A methionine projects from a helix at the binding site of a CtsR family transcriptional regulator from Kallipyga, close to a proline, several tyrosines and a β-strand. This protein is the target, and the binder is an 84-residue, three-helix miniprotein. All structures and binding outcomes here are predictions made by a computer model, not measurements.

Target sequence: MAGLTNDIEQFLLSLLEDCSDGSLEIGRNELAQKFDCAPSQINYVLMTRFTPYNGYYIESRRGGAGYIRIVRLSREPHSLVQRILEDPGLDQLTTDKCKHILTALEDQGIISREAMWLMRLATDDRALRGLENNERKMTRARILKNMLLAYVK

Starting binder sequence: MSELIERQFATFLRMLADDALEEAGPEEIEEAFEEYFDEMEDLFKEFRRLYGLDEEEVRRIREVMKREYERARREFEERLREEQ

The two are predicted to dock like this:
């Protein structure tokens, strides 16, 4: 199953590279038939690999019979960092949310595994001991965003 | 949860609703809702991990899920009437 997920992802990435405007329209049913898999496998890949944190956005066609549009938001890894820095929905962060963000950045190769671990330790509850819950979430977000400035050109 | 991520979830939930309605057809609309909901439960395990969703965020997404199904149902039924 992990190999199938990667195969589907790589196929979609290759098609996106051929699109001059960074936008790919494709039928989910056709993908499921091509890979001889359940539609849920296609949905899993779309939801987990083609996310805004990974630099992608998905649009659905209204009444679209399984057609979707995958849009590449940026070709450079550092533009994802900049979107995170500018997102007001990320001005407060739980430990779990922060961990997921850092893991996603490490998975994409934007930060090293060592950097990911250091940033997790710098922002965990132990490091922020003594702060009240709401202040802790705001402080965690500020620290994360400050560290990510090192990854902006 | 950021506005961009929330819109992405709404788009994806709508896709799943459309899938369920097309598979079930007009005579099994209520069963389509059950299947849509069951499929999303399996995916929520990964969503919680990937996005760090807390219980309130999960509850909000479930409300979006119901809303998107209702929208998809209305448009599905309208399309059937127009195709006759």
């Amino acid at each position: 199953m992990a190999g199938l997920t990667n195969d589907i992802e790589q196929f979609l990435l290759s098609l996106l590279e051929d699109c001059s405007d960074g936008s790919l329209e494709i039928g989910r049913n056709e993908l499921a038939q091509k890979f001889d898999c359940a539609p849920s496998q296609i949905n899993y890949v779309l939801m987990t690999r083609f996310t805004p944190y990974n630099g992608y956005y998905i649009e659905s066609r209204r009444g679209g019979a399984g057609y979707i549009r995958i849009v590449r938001l940026s070709r450079e890894p550092h533009s994802l960092v900049q979107r995170i820095l500018e997102d007001p929905g990320l001005d407060q962060l739980t430990t779990d949310k922060c961990k997921h963000i850092l893991t996603a950045l490490e998975d994409q190769g934007i930060i090293s595994r060592e950097a990911m671990w250091l940033m997790r330790l710098a922002t965990d509850d132990r490091a922020l001991r003594g702060l009240e819950n709401n202040e802790r979430k705001m402080t965690r977000a500020r620290i994360l965003k400050n560290m990510l400035l090192a990854y902006v050109k | 949860m950021s506005e961009l991520i929330e819109r992405q979830f709404a788009t994806f939930l709508r896709m799943l609703a459309d899938d369920a309605l097309e598979e079930a057809g007009p005579e099994e609309i209520e069963e389509a809702f059950e299947e849509y909901f069951d499929e999303m439960e399996d995916l929520f395990k990964e969503f919680r991990r990937l996005y760090g969703l807390d219980e309130e965020e999960v509850r909000r997404i479930r409300e979006v899920m119901k809303r998107e199904y209702e929208r998809a149902r209305r448009e599905f039924e309208e399309r059937l009437r127009e195709e006759q």

At the start, the binder's first helix lies along the target's Pro52, Tyr57 and Ile58 and extends toward Arg28. Its second helix covers the target's Tyr44, Met47 and Thr48. This design is the first running best, and each variant is made from, and compared with, the running best of the moment.

## Variant 1: E39D

With E39D in the second helix, predicted binding is essentially unchanged. The binder's Glu39 hydrogen-bonds to the target's Asn43, whereas the shorter aspartate finds no lasting partner. The binder's Asp19 picks up a hydrogen bond to Asn43 and its Leu16 settles against the target's Met47, which may offset the loss. The substitution is not kept.

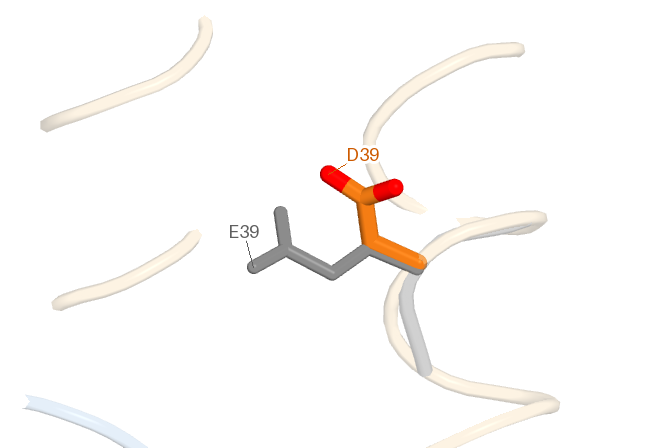
E39D, with the old side chain gray and the new one orange; target residues, blue in these close-ups, are too distant to appear here. Each close-up shows one of several predicted models, with close polar atoms joined by dashes; the description keeps to bonds found in a majority of the models.

## Variant 2: Q8E

Q8E, in the first helix, reduces predicted binding. The binder's Gln8 rests against the target's Pro52 and Ile58 and hydrogen-bonds to the Ile58 backbone. With glutamate, the model cannot place the binder reliably. Glutamate has nearly the same shape but is charged and lacks the amide hydrogen-bond donor, a likely handicap beside a strand backbone. Gln8 stays.

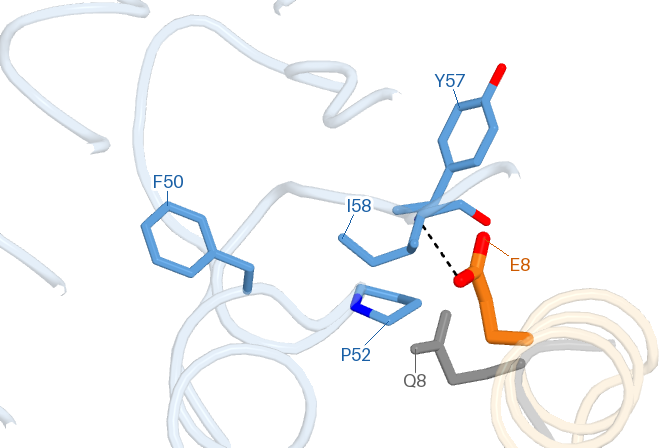
Q8E beside the target's Phe50, Pro52, Tyr57 and Ile58.

## Variant 3: M15E

M15E, further along the first helix, gives a poorer predicted binder. The binder's Met15 lies among the target's Arg28, Ser60 and Ile68, and the variant has no dependable docking position. Although glutamate could in principle pair with Arg28, this spot seems to need nonpolar bulk. The substitution is dropped.

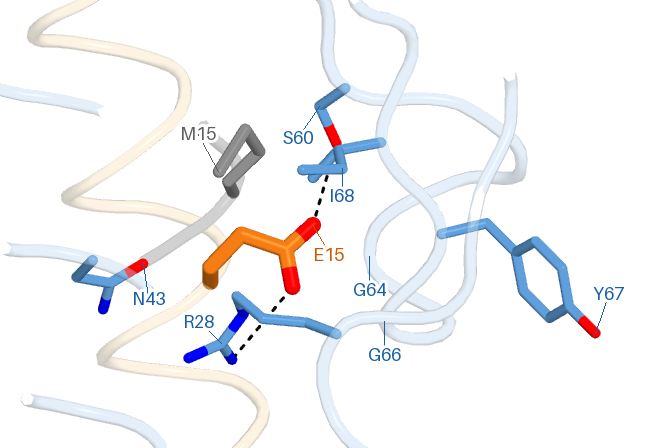
M15E with target residues including Arg28, Asn43, Ser60 and Ile68.

## Variant 4: M15S

Predicted affinity decreases with M15S, and the binder's placement is again uncertain. Serine carries no charge, so charge alone is unlikely to explain both results at this position. It is probably too small and polar to replace methionine's contact with the target's Ile68 and Arg28. The starting design remains the running best.

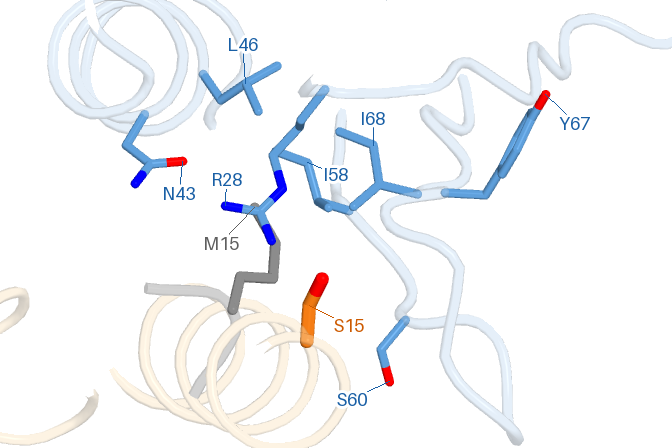
M15S with target residues including Arg28, Leu46, Ser60 and Ile68.

## Variant 5: M15S, L16F, G52Q, L53R

Combining M15S and L16F in the first helix with G52Q and L53R in the following loop makes binding much less likely, by the model. No reliable complex emerges. The binder's Leu16 only grazes the target's Asn43, and its Gly52 and Leu53 sit loosely near the target's Lys97, where an arginine might be repelled. M15S is unfavorable by itself, but the other substitutions' shares cannot be separated. None is kept.

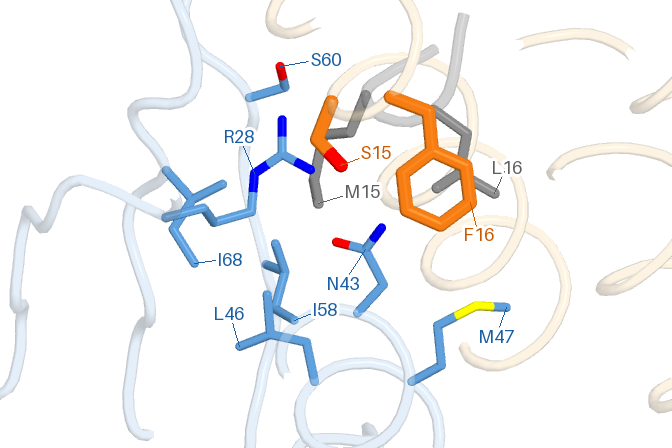
M15S and L16F near the target's Arg28, Asn43, Met47 and Ile68.

## Variant 6: I5Y, Q8L, F47I, L50T

I5Y and Q8L in the first helix, with F47I and L50T in the second, are predicted to be strongly deleterious. All replace interface residues: the binder's Ile5 meets the target's Pro52 and Tyr53, Gln8 bonds to its strand, Phe47 covers its Met47, and Leu50 covers its Thr48. Losing the glutamine's hydrogen bond while shrinking the second helix's nonpolar side chains could explain why the model no longer settles on a pose. The set is discarded.

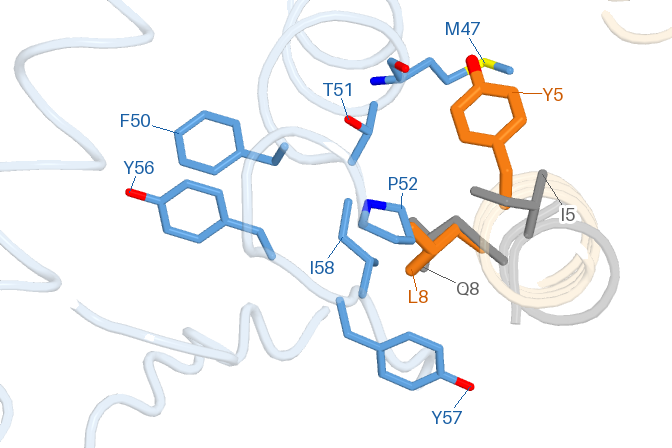
Q8L and I5Y near the target's Met47, Pro52, Tyr57 and Ile58.

## Variant 7: T11L

T11L, in the first helix, improves predicted binding. Like the threonine before it, the binder's Leu11 lies on the target's Ile58, Glu59 and Ser60. Leucine offers more nonpolar surface and favors helices more, and either property may help.

Contacts also shift elsewhere. The binder's Met1 reaches the target's Tyr53 and its Gln8 reaches Tyr57, while its Ile5 leaves Pro52 and its Glu46 moves from Tyr44 to Met47. This variant becomes the running best.

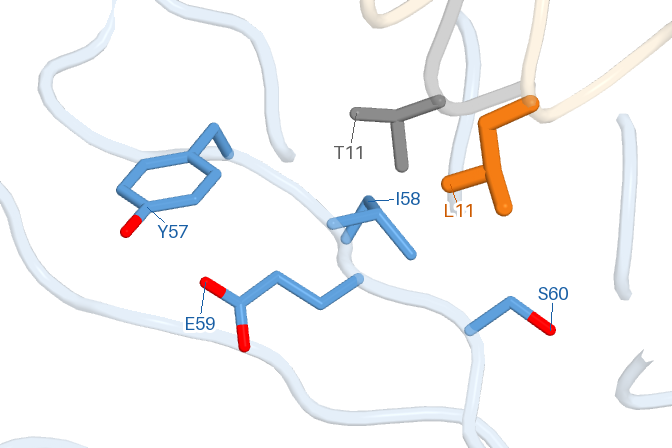
T11L against the target's Tyr57, Ile58, Glu59 and Ser60.

## Variant 8: M15F

Predicted affinity increases with M15F. In the running best, the binder's Met15 makes steady contact only with the target's Arg28, while phenylalanine also reaches Asn43, Ala65 and Ile68. A broad, rigid ring appears to fill this hollow more completely, consistent with the poorer predictions for glutamate and serine. Phe15 is carried forward alongside Leu11.

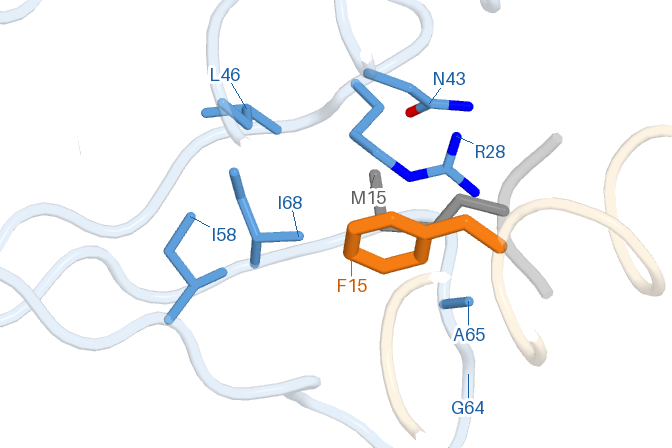
M15F among target residues including Arg28, Asn43, Ala65 and Ile68.

## Variant 9: L11D, E23D, R48K, Y51F

Predicted binding falls sharply with L11D, E23D, R48K and Y51F, and the docking becomes unreliable. L11D puts a short, charged side chain where leucine covers the target's Ile58 and Glu59. Y51F removes the hydroxyl from a ring that meets the target's Thr51, Pro52 and Tyr53. The binder's Glu23 and Arg48 have little or no target contact. L11D is a plausible culprit but is not tested alone, and the running best stands.

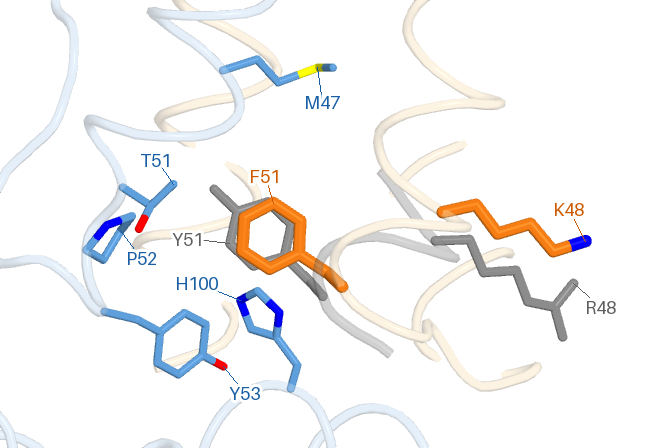
Y51F and R48K near the target's Met47, Thr51, Pro52, Tyr53 and His100.

## Variant 10: L4F, R14I, D19Y, F47Y

L4F, R14I, D19Y and F47Y together make a far poorer predicted binder, with no trustworthy pose. Tyrosine cannot reproduce the salt bridge from the binder's Asp19 to the target's Arg28, and may also disturb the hydrogen bond to Asn43. L4F adds bulk at the target's Pro52 and Tyr57, F47Y brings a hydroxyl toward its Met47, and R14I alters a marginal contact with its Ala65. The cause cannot be narrowed to one substitution, and all are dropped.

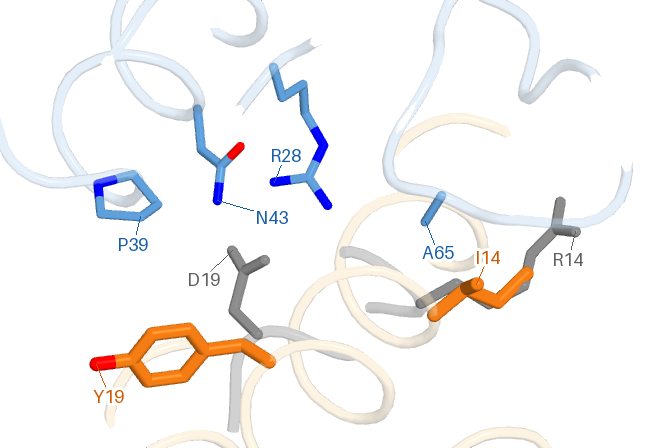
D19Y and R14I near the target's Arg28, Pro39, Asn43 and Ala65.

## Variant 11: I5R

I5R, early in the first helix, greatly reduces predicted binding. Both isoleucine and arginine only brush the target's Tyr53, so the local contacts do not explain the drop. Further away, the binder's Tyr51 loses the target's Thr51 and Pro52, and its Asp19 loses the hydrogen bond to Asn43. The arginine may change how the helices sit on the target. Ile5 is retained.

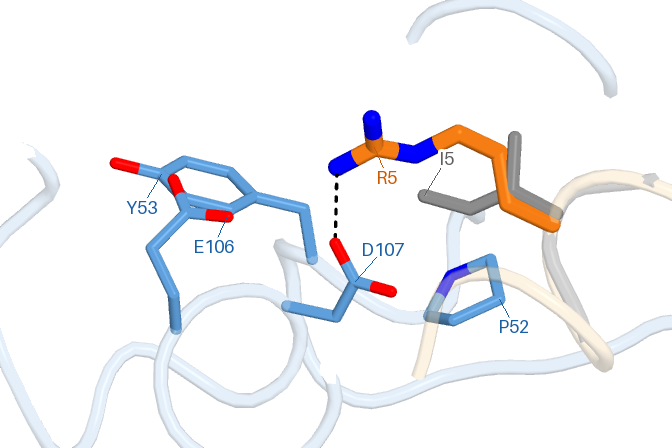
I5R near the target's Pro52, Tyr53, Glu106 and Asp107.

## Variant 12: L4A, E22V, L43N, R49E

By the model, L4A, E22V, L43N and R49E leave the design much less likely to bind. Its position on the target is unresolved. The binder's Leu4 covers the target's Pro52 and Tyr57, and its Leu43 covers Met47, so alanine and asparagine probably weaken nonpolar packing on both helices. The binder's Glu22 and Arg49 merely skim the target's Asn29 and His100. Individual effects are unknown, and nothing is carried forward.

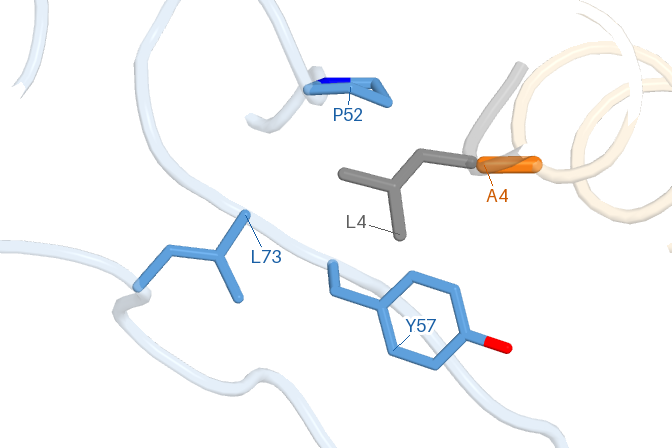
L4A beside the target's Pro52, Tyr57 and Leu73.

## Variant 13: D18E

D18E, in the first helix, is predicted to be about neutral. The binder's Asp18 touches the target's Ala65 and hydrogen-bonds to its backbone, whereas the longer glutamate forms a salt bridge with Arg28 instead. The binder's Phe15 also loses Ala65, and its Leu11 loses Glu59. Gains and losses seem to cancel, and the running best is unchanged.

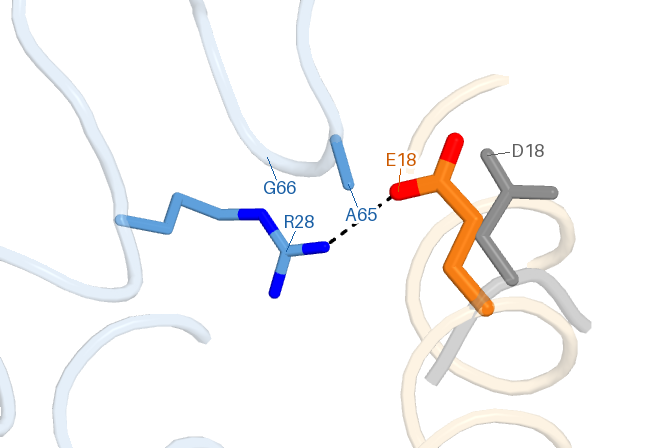
D18E with the target's Arg28, Ala65 and Gly66.

## Variant 14: Q8I

Predicted affinity decreases steeply with Q8I, and no convincing pose is found. The binder's Gln8 now touches the target's Pro52, Tyr57 and Ile58 and still bonds to the Ile58 backbone. Isoleucine can offer nonpolar contact but no side-chain hydrogen bond. Glutamate and leucine also lack the amide, which suggests that this group is what the position needs. Gln8 stays.

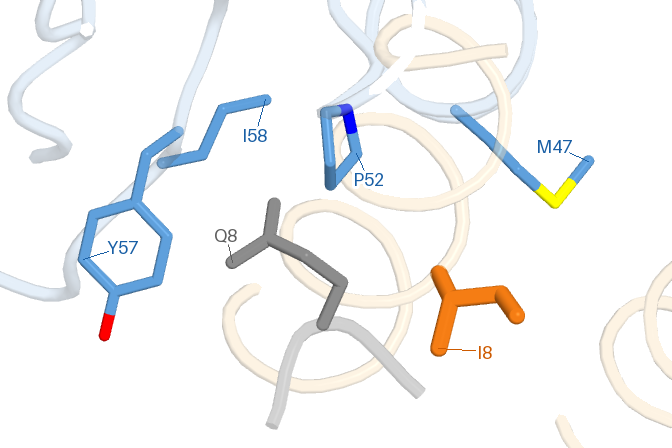
Q8I near the target's Met47, Pro52, Tyr57 and Ile58.

## Variant 15: F12N, D18E, E22H, G52A

F12N, D18E and E22H in the first helix, with G52A in the loop, give a better predicted binder. The binder's Phe12 lies against the target's Asn43, Leu46 and Met47, and asparagine gives up most of that contact. Glu18 this time hydrogen-bonds to the backbone of the target's Ala65 and Gly66. His22 has no stable partner, while Ala52 meets the target's Asp96, which glycine did not.

Elsewhere, the binder's Phe15 gains the target's Leu46, its Arg7 gains Tyr57, and its Tyr51 backbone bonds to Lys97, although its Leu43 leaves Met47. The smaller residue 12 may let the helix settle differently. Since D18E alone is predicted to be neutral and the others are not isolated, credit goes to the combination, which becomes the running best.

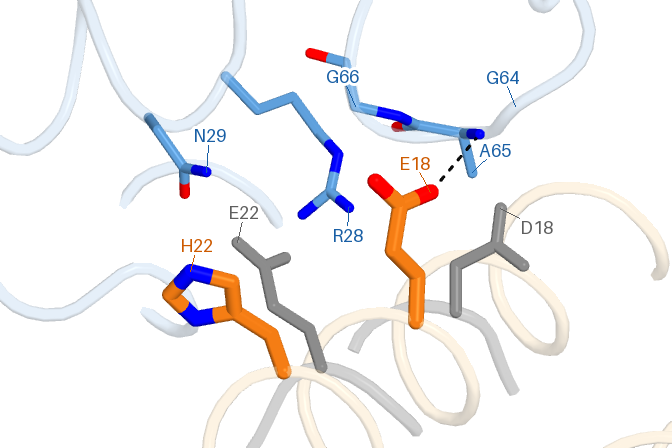
D18E and E22H near the target's Arg28, Asn29, Ala65 and Gly66.

## Variant 16: E57D

With E57D in the third helix, predicted binding is reduced. Glutamate and aspartate both form a salt bridge with the target's Lys97, but the binder's Met1 loses its contacts with the target's Pro52, Tyr53 and Asp87. The shorter side chain may shift the binder, though the contacts do not establish this. Glu57 is retained.

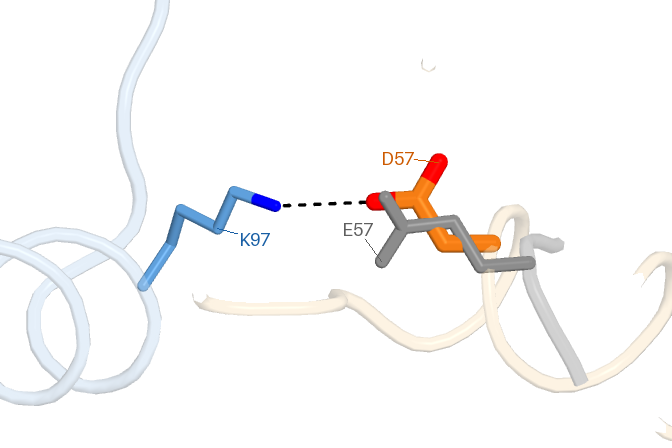
E57D with the target's Lys97.

## The final design

Variant 15 is the best overall, carrying T11L, F12N, M15F, D18E, E22H and G52A. It is a far better predicted binder than the starting design, and the model is confident in its interface.

Final binder sequence: MSELIERQFALNLRFLAEDALHEAGPEEIEEAFEEYFDEMEDLFKEFRRLYALDEEEVRRIREVMKREYERARREFEERLREEQ

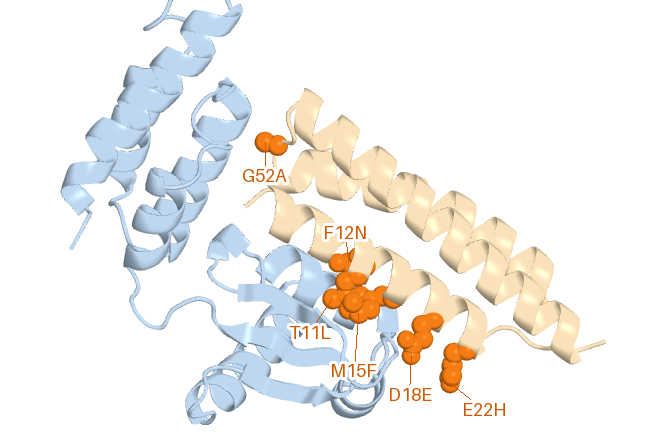
The final complex, with the target pale blue, the binder pale orange and the side chains that differ from the start as orange spheres.

## What the target wants

The predictions favor a first helix anchored by Gln8, whose amide bonds to the backbone of the target's Ile58. They favor leucine at binder position 11, over the target's Ile58 to Ser60, and phenylalanine at 15, between the target's Arg28, Leu46 and Ile68. These preferences have the clearest support, because each comes from single substitutions.

Around that core, the modelled interface uses nonpolar Met1 and Leu4 at the target's Pro52, Glu18 at its Ala65–Gly66 loop, and acidic Asp19 at its Arg28. On the second helix, Phe47, Leu50 and Tyr51 cover the target surface from Met47 to Tyr53. Beyond them, the binder's Ala52 meets the target's Asp96 and its Glu57 pairs with Lys97. Binder position 39 tolerates a shorter acid, and position 12 need not be aromatic in the final combination.

The predictions argue against replacing Gln8 with an acidic or aliphatic residue, against small polar or acidic side chains at 15, against arginine at 5 and against shortening Glu57. More tentatively, they disfavor charge at 11 and the loss of Asp19, Leu4 or the second helix's large nonpolar residues, changes seen only in combination.